The target is a type II toxin-antitoxin system mRNA interferase toxin of the RelE/StbE family, from the Patescibacteria group.

Target sequence: MKIAKSPSFKDSFEKRGNEKLKSALERRLKLFVDDPFHKWLHNHPLKGEYAGHRSINITGDYRAIYIPDGSGCAIFIEFGTHDQLYGK

Starting antibody Fv, numbered sequentially along each chain: VH: EVQLVESGGGLVQPGGSLRLSCAASGFTLGGYSMHWVRQAPGKGLEWVASINPHYDLDSYADSVKGRFTISADTSKNTAYLQMNSLRAEDTAVYYCARVNLVIVRGRGGGGALALDYWGQGTLVTVSS VL: DIQMTQSPSSLSASVGDRVTITCRASQSIDDYLAWYQQKPGKAPKLLIYSASSLQSGVPSRFSGSRSGTDFTLTISSLQPEDFATYYCQQLNLGPWTFGQGTKVEIK

Computed backbone of the complex, before any changes:
């Protein structure tokens, strides 16, 4: 699995992250590259305005949203808690 | 109007090379993931390769890894498929297609995943 | 890789018939499934995306549905222009794979 981080993902992580979350994100992205459907990731599709996007769990209430590129690639577009991502 | 036009197909000997082009109009190619899909005569569709020009990500079907290279020139609004070490089983009509999803911006660039526009195809024949 | 199994591989039908075509995924793909129509000598045309959503400009006689890993394309009243080959495609993760196709022929 190949991954990329969009500018929006980098911006959201800069606003919401810290060193503990950076370490957690790195561990979960490594797990995602090796086994994107590992049960700890809770990898699942999103609906509604996020149709075509998927979510994985990072730690606690934090999630990373990505777009599957359809060729073994995933583009991460946003990082945050459940409320930050879906509460608007 | 969105259009995709493939070119560069033809007859080539086994072991030979061809470069296919996919000229896009009606949209900015660099904002989309572009795909090559092939269809052998009388057979079904087979995904071949993809490129996301914005993130410089590419991927390949196992049957073409190491032999084919997908690329894009956003200044010419054109995607390419360089095909090397061609084999008889590579004989097919090659289509380029666009994903129904704008991925240049964050969540606001989304739509549902599908190949919403296809070119007319270009025939590649690999025969001695 | 996720294998898509289409059935039937061909069928014969008359104008006005209700036609159903089925794809089964080898594992969960959620709603990430598209249906395409292809006529001889032409490129495929998108009909349905996200398992059940109708692409703009496609007649309402086409519909898609999902039950688990089973997906169905339905043509409620077959028209002369609907005689074609139909493909499903999974768009979840890994290589985006196609079903082998279903040819719909005039009876």
């Amino acid at each position: 699995m190949k991954i990329a981080k969009s500018p929006s993902f980098k911006d959201s992580f800069e606003k919401r992250g810290n060193e503990k979350l950076k370490s957690a994100l790195e561990r979960r992205l490594k797990l995602f590259v090796d086994d994107p459907f590992h049960k700890w990731l809770h990898n699942h599709p999103l609906k509604g305005e996020y149709a075509g996007h998927r979510s994985i769990n990072i730690t606690g209430d934090y999630r990373a949203i990505y777009i599957p590129d359809g060729s073994g690639c995933a583009i991460f577009i946003e990082f945050g808690t459940h409320d930050q991502l879906y509460g608007k | 109007e969105v259009q995709l036009v493939e070119s560069g197909g033809g007859l080539v000997q086994p072991g030979g090379s061809l470069r296919l082009s996919c000229a896009a109009s009606g949209f900015t190619l660099g904002g989309y993931s572009m795909h090559w899909v092939r269809q052998a005569p009388g057979k079904g569709l087979e995904w071949v390769a993809s490129i996301n020009p914005h993130y410089d990500l590419d991927s390949y079907a196992d049957s073409v890894k190491g032999r084919f290279t997908i690329s894009a020139d956003t200044s010419k609004n054109t995607a390419y498929l360089q095909m090397n070490s061609l084999r008889a089983e590579d004989t097919a009509v090659y289509y380029c297609a666009r994903v129904n999803l704008v991925i240049v911006r964050g969540r606001g660039g989304g739509g549902a995943l599908a190949l919403d526009y296809w070119g007319q195809g270009t025939l590649v024949t690999v025969s001695s | 890789d996720i294998q898509m199994t289409q059935s039937p591989s061909s069928l014969s039908a008359s104008v006005g018939d209700r036609v159903t075509i089925t794809c089964r995924a080898s594992q969960s793909i959620d709603d990430y499934l598209a249906w395409y129509q292809q006529k001889p000598g032409k490129a495929p045309k998108l009909l349905i995306y996200s398992a059940s959503s109708l692409q703009s400009g496609v007649p309402s006689r086409f519909s898609g549905s999902r039950s688990g890993t089973d997906f169905t394309l339905t043509i409620s009243s077959l028209q002369p222009e609907d005689f074609a080959t139909y493909y499903c495609q999974q768009l979840n993760l890994g290589p985006w794979t196609f079903g082998q196709g279903t040819k719909v022929e005039i009876k």

All structures and binding effects described here are computed predictions, not experimental measurements.

## Variant 1: light-chain Gly94

Glutamine in place of light-chain Gly94, in CDR-L3, is predicted to impair binding relative to the starting design. The glycine only grazes target Ser71 and Gly72. A larger side chain may crowd this loop, but the glutamine cannot be placed reliably.

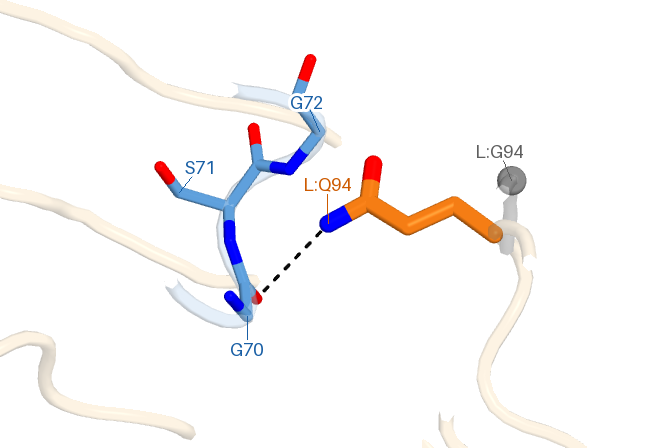
Glutamine (orange) in place of light-chain Gly94 (gray), with target Gly70, Ser71 and Gly72 (blue). Each close-up shows one of several predicted models, with close polar atoms joined by dashes; only those that persist from model to model count as bonds in the text.

## Variant 2: heavy-chain Asp58

Threonine in place of heavy-chain Asp58, in CDR-H2, gives a predicted gain, and this variant becomes the current lead. The backbone hydrogen bond to target Lys2 persists, but the salt bridge to it disappears, as does packing between light-chain Asp30 and target Pro45. These losses do not explain the gain.

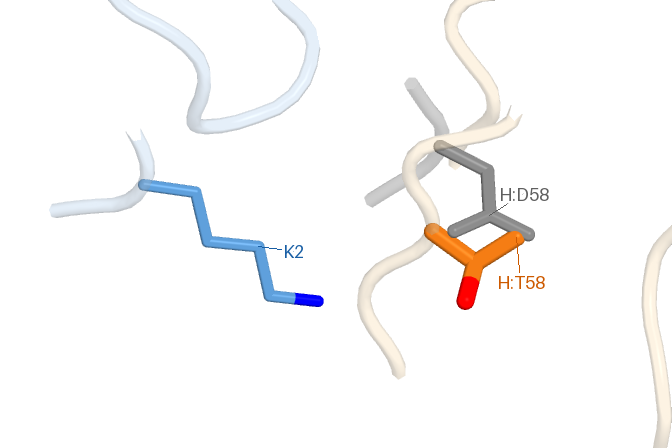
Threonine in place of heavy-chain Asp58, with target Lys2.

## Variant 3: heavy-chain Leu113

With asparagine in place of heavy-chain Leu113, in CDR-H3, the antibody is predicted to bind much more weakly. Leucine rests against target Pro68 and Gly70, whereas the asparagine's position is uncertain. A polar amide probably suits the nonpolar proline ring poorly.

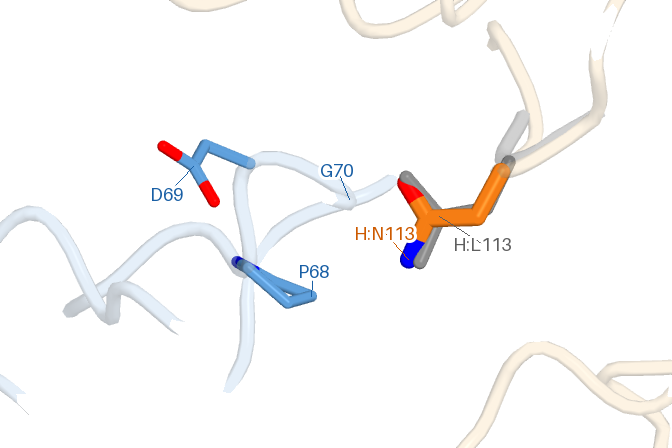
Asparagine in place of heavy-chain Leu113, overlaid on the earlier pose, with target Pro68, Asp69 and Gly70.

## Variant 4: heavy-chain Gly106

Arginine in place of heavy-chain Gly106, in CDR-H3, is computed to be strongly unfavorable. The glycine lightly touches target His53 and Ile77, and the variant has no dependable pose. The loop may need glycine's small size or flexibility here.

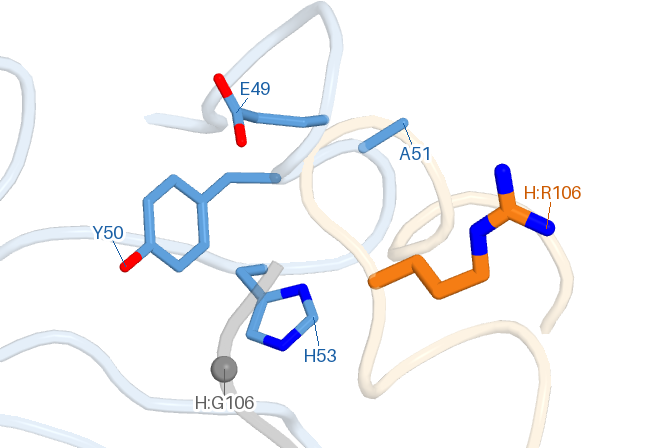
Arginine in place of heavy-chain Gly106, overlaid on the earlier pose, with target Glu49, Tyr50, Ala51 and His53.

## Variant 5: light-chain Trp96

Leucine in place of light-chain Trp96, in CDR-L3, is predicted to improve binding greatly and is carried forward. Tryptophan lies against target Gly70, Ser71 and Gly72, and leucine retains the Ser71 and Gly72 contacts. Light-chain Gly94 gains a backbone-to-backbone hydrogen bond with target Gly72, and light-chain Leu93 reaches target Ala74. Heavy-chain Thr58 now bonds to target Lys2 through its side chain instead of its backbone. The smaller residue plausibly lets the target loop settle closer to CDR-L3.

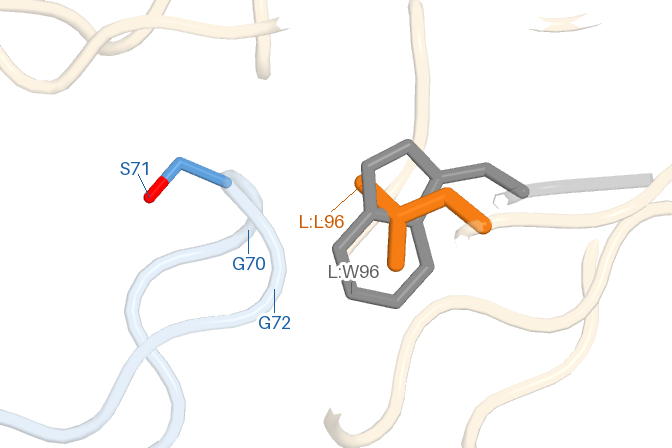
Leucine in place of light-chain Trp96, with target Gly70, Ser71 and Gly72.

## Variant 6: heavy-chain Asn52

Histidine in place of heavy-chain Asn52, in CDR-H2, brings a large predicted loss. Asparagine sits against target Asp69 and hydrogen-bonds to it, while histidine contacts target Ile75 instead. Despite new heavy-chain contacts elsewhere, light-chain Gly94 and Leu96 lose their hold on target Gly72. A compact amide seems to fit beside the aspartate better than a ring does.

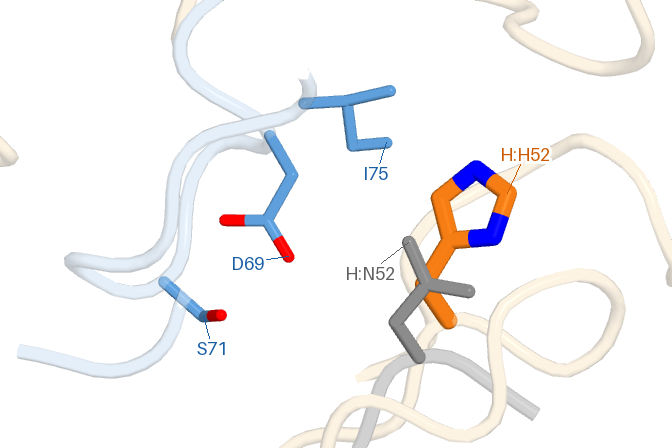
Histidine in place of heavy-chain Asn52, with target Asp69, Ser71 and Ile75.

## Variant 7: light-chain Gly94

Histidine in place of light-chain Gly94 makes the antibody much less likely to bind, by the model. It contacts target Ser71 and Gly72 and hydrogen-bonds to the Ser71 backbone, but glycine's backbone bond to Gly72 is gone. Heavy-chain Arg107 also loses its salt bridge to target Glu49, suggesting that making room for the ring shifts the wider interface.

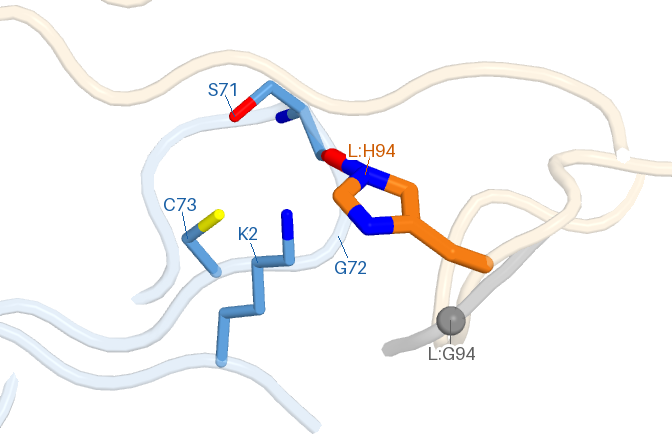
Histidine in place of light-chain Gly94, with the earlier binder overlaid on the new pose beside target Lys2, Ser71, Gly72 and Cys73.

## Variant 8: heavy-chain Gly110 and Gly111

Arginine in place of heavy-chain Gly110 and proline in place of heavy-chain Gly111, both in CDR-H3, are together computed to be favorable and join the current lead. The faint contacts of position 110 move from target Gly52 and Ile67 to Ala51 and Gly52. Position 111, previously without a steady partner, brushes target Pro68. Heavy-chain Ser33 switches its hydrogen bond from the backbone of target Asp69 to that of Gly70. Replacing the glycines may stiffen CDR-H3, but neither edit can be credited alone.

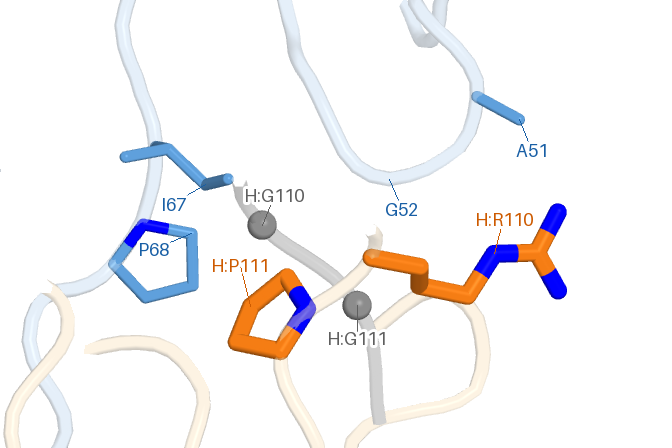
Arginine and proline in place of heavy-chain Gly110 and Gly111, with target Ala51, Gly52, Ile67 and Pro68.

## Variant 9: light-chain Gly94

Methionine in place of light-chain Gly94 is predicted to impair binding severely. It lies against target Met1 and Gly72, but the backbone bond to Gly72 is lost, along with the packing of heavy-chain Leu57 and a hydrogen bond from heavy-chain Thr58, both with target Lys2. Added nonpolar contact apparently cannot replace the close approach that glycine allows.

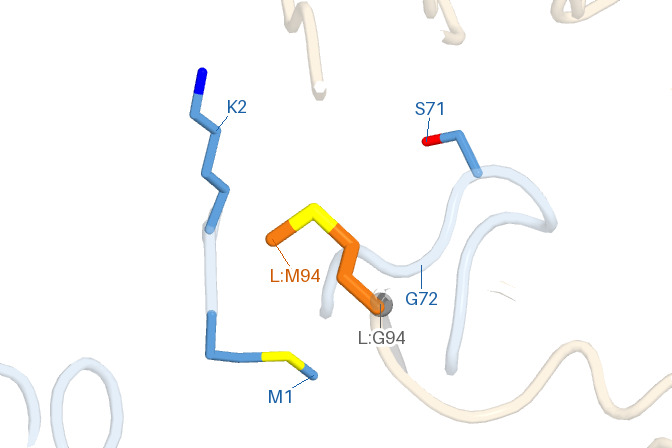
Methionine in place of light-chain Gly94, with target Met1, Lys2, Ser71 and Gly72.

## Variant 10: heavy-chain Leu101

Threonine in place of heavy-chain Leu101, in CDR-H3, leaves predicted binding about the same and is not retained. Leucine only skims target Asp69, whereas threonine hydrogen-bonds to its backbone. The cost of removing water from the hydroxyl may offset the new bond.

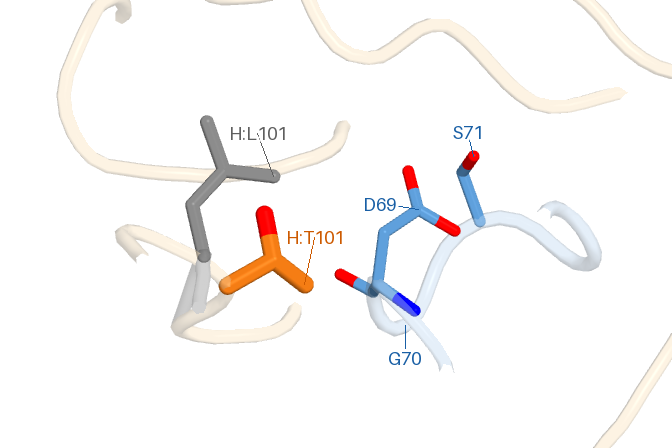
Threonine in place of heavy-chain Leu101, with target Asp69, Gly70 and Ser71.

## Variant 11: heavy-chain Tyr55

Isoleucine in place of heavy-chain Tyr55, in CDR-H2, is computed to be roughly neutral, so the current lead stands. Tyrosine rests on target Ala4 and Ile75, while isoleucine hardly reaches Ala4. The aromatic packing therefore appears dispensable.

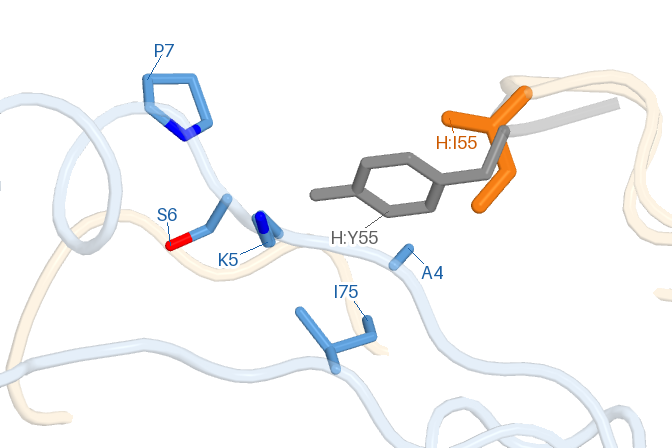
Isoleucine in place of heavy-chain Tyr55, with target Ala4 through Pro7 and Ile75.

## Variant 12: heavy-chain His35 and light-chain Gly94

Leucine in place of heavy-chain His35, in CDR-H1, combined with threonine in place of light-chain Gly94, produces a large predicted loss. Histidine's hydrogen bond to the target Gly70 backbone gives way to leucine packing against target Ser71. Likewise, glycine's backbone bond to target Gly72 gives way to packing alone. Either lost bond could contribute, and the edits' effects cannot be separated.

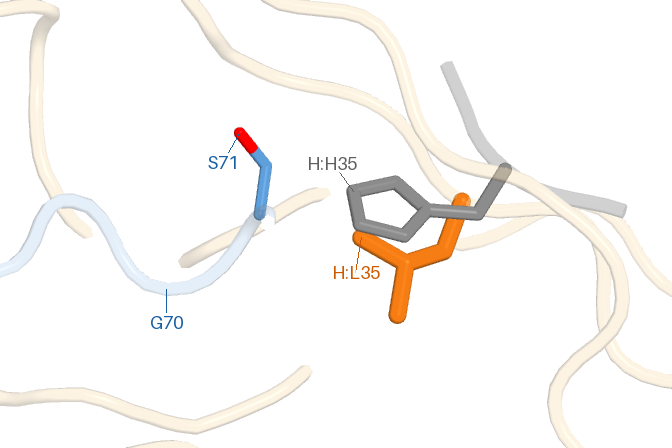
Leucine in place of heavy-chain His35, with target Gly70 and Ser71.

## Variant 13: light-chain Leu91

With serine in place of light-chain Leu91, in CDR-L3, the antibody is predicted to bind far more weakly. Both residues make only marginal contact with target Pro68, so direct contacts do not explain this. Heavy-chain Ser33 and Val99 lose their packing against target Ser71 and Gly70, respectively, which suggests that leucine helps shape the binding site.

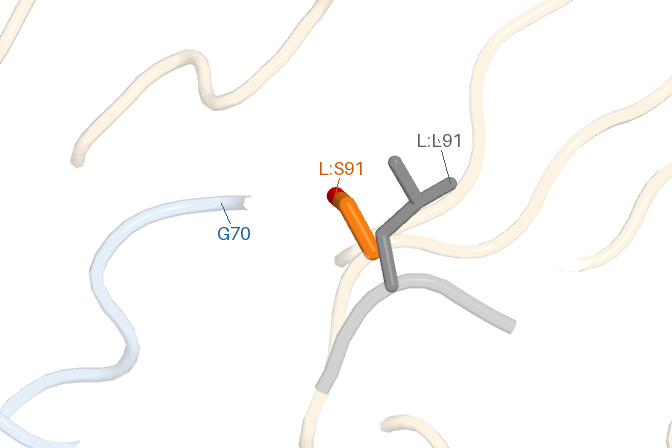
Serine in place of light-chain Leu91, with target Gly70.

## Variant 14: heavy-chain Gly108

Arginine in place of heavy-chain Gly108, in CDR-H3, makes no clear difference to predicted binding and is not adopted. Glycine grazes target Glu49 and His53, while arginine finds no steady target partner and may point into solvent.

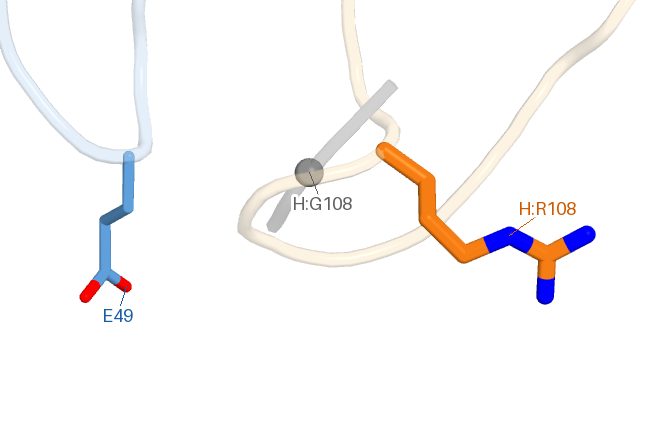
Arginine in place of heavy-chain Gly108, with target Glu49.

## Variant 15: heavy-chain Arg107

With tyrosine in place of heavy-chain Arg107, in CDR-H3, the antibody is about as likely to bind, by the model, and the current lead is unchanged. Arginine's packing and salt bridge with target Glu49 are exchanged for packing against target Tyr50. The alternatives may be of similar value, or both may contribute little.

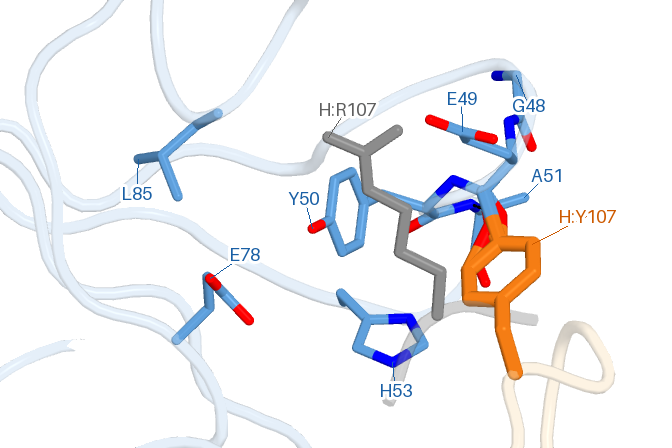
Tyrosine in place of heavy-chain Arg107, with target residues including Glu49, Tyr50 and His53.

## The final design and the target's preferences

The best design overall is variant 8, which is predicted to bind much more tightly than the starting antibody. Its edited residues are heavy-chain Thr58, Arg110 and Pro111 and light-chain Leu96, and its interface is modelled with confidence.

Final design: VH: EVQLVESGGGLVQPGGSLRLSCAASGFTLGGYSMHWVRQAPGKGLEWVASINPHYDLTSYADSVKGRFTISADTSKNTAYLQMNSLRAEDTAVYYCARVNLVIVRGRGGRPALALDYWGQGTLVTVSS VL: DIQMTQSPSSLSASVGDRVTITCRASQSIDDYLAWYQQKPGKAPKLLIYSASSLQSGVPSRFSGSRSGTDFTLTISSLQPEDFATYYCQQLNLGPLTFGQGTKVEIK

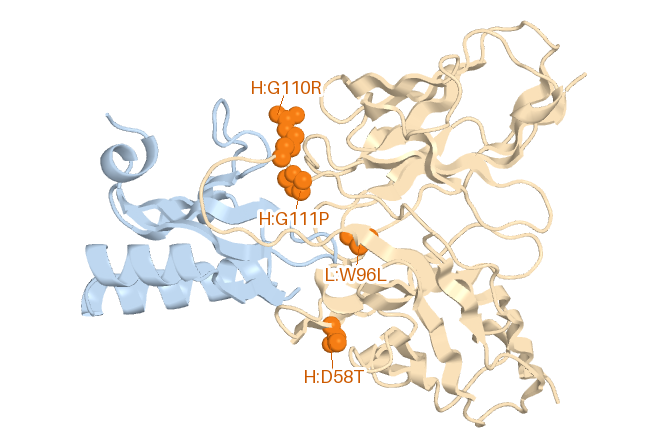
The final complex, with the target in pale blue, the binder in pale orange and side chains that differ from the start as orange spheres.

The predictions favor a close fit around the target's Pro68 to Gly72 segment, which offers mainly backbone and small polar groups. Heavy-chain Asn52 supplies a compact amide for target Asp69, and heavy-chain Leu113 a nonpolar surface for target Pro68. Heavy-chain Ser33, His35 and Ser50 hydrogen-bond to the segment's backbone, although none is tested alone. On the light chain, the model prefers glycine at 94 for backbone pairing with target Gly72, leucine over tryptophan at 96, and leucine over serine at 91.

Elsewhere on the heavy chain, the predictions favor threonine at 58 facing target Lys2, glycine over arginine at 106, and the arginine-proline pair at 110 and 111. Heavy-chain positions 55, 101, 107 and 108 tolerate the replacements tried. The changes to avoid, by the model, are added bulk beside the target's Asp69 to Gly72 loop and small polar residues at heavy-chain 113 or light-chain 91.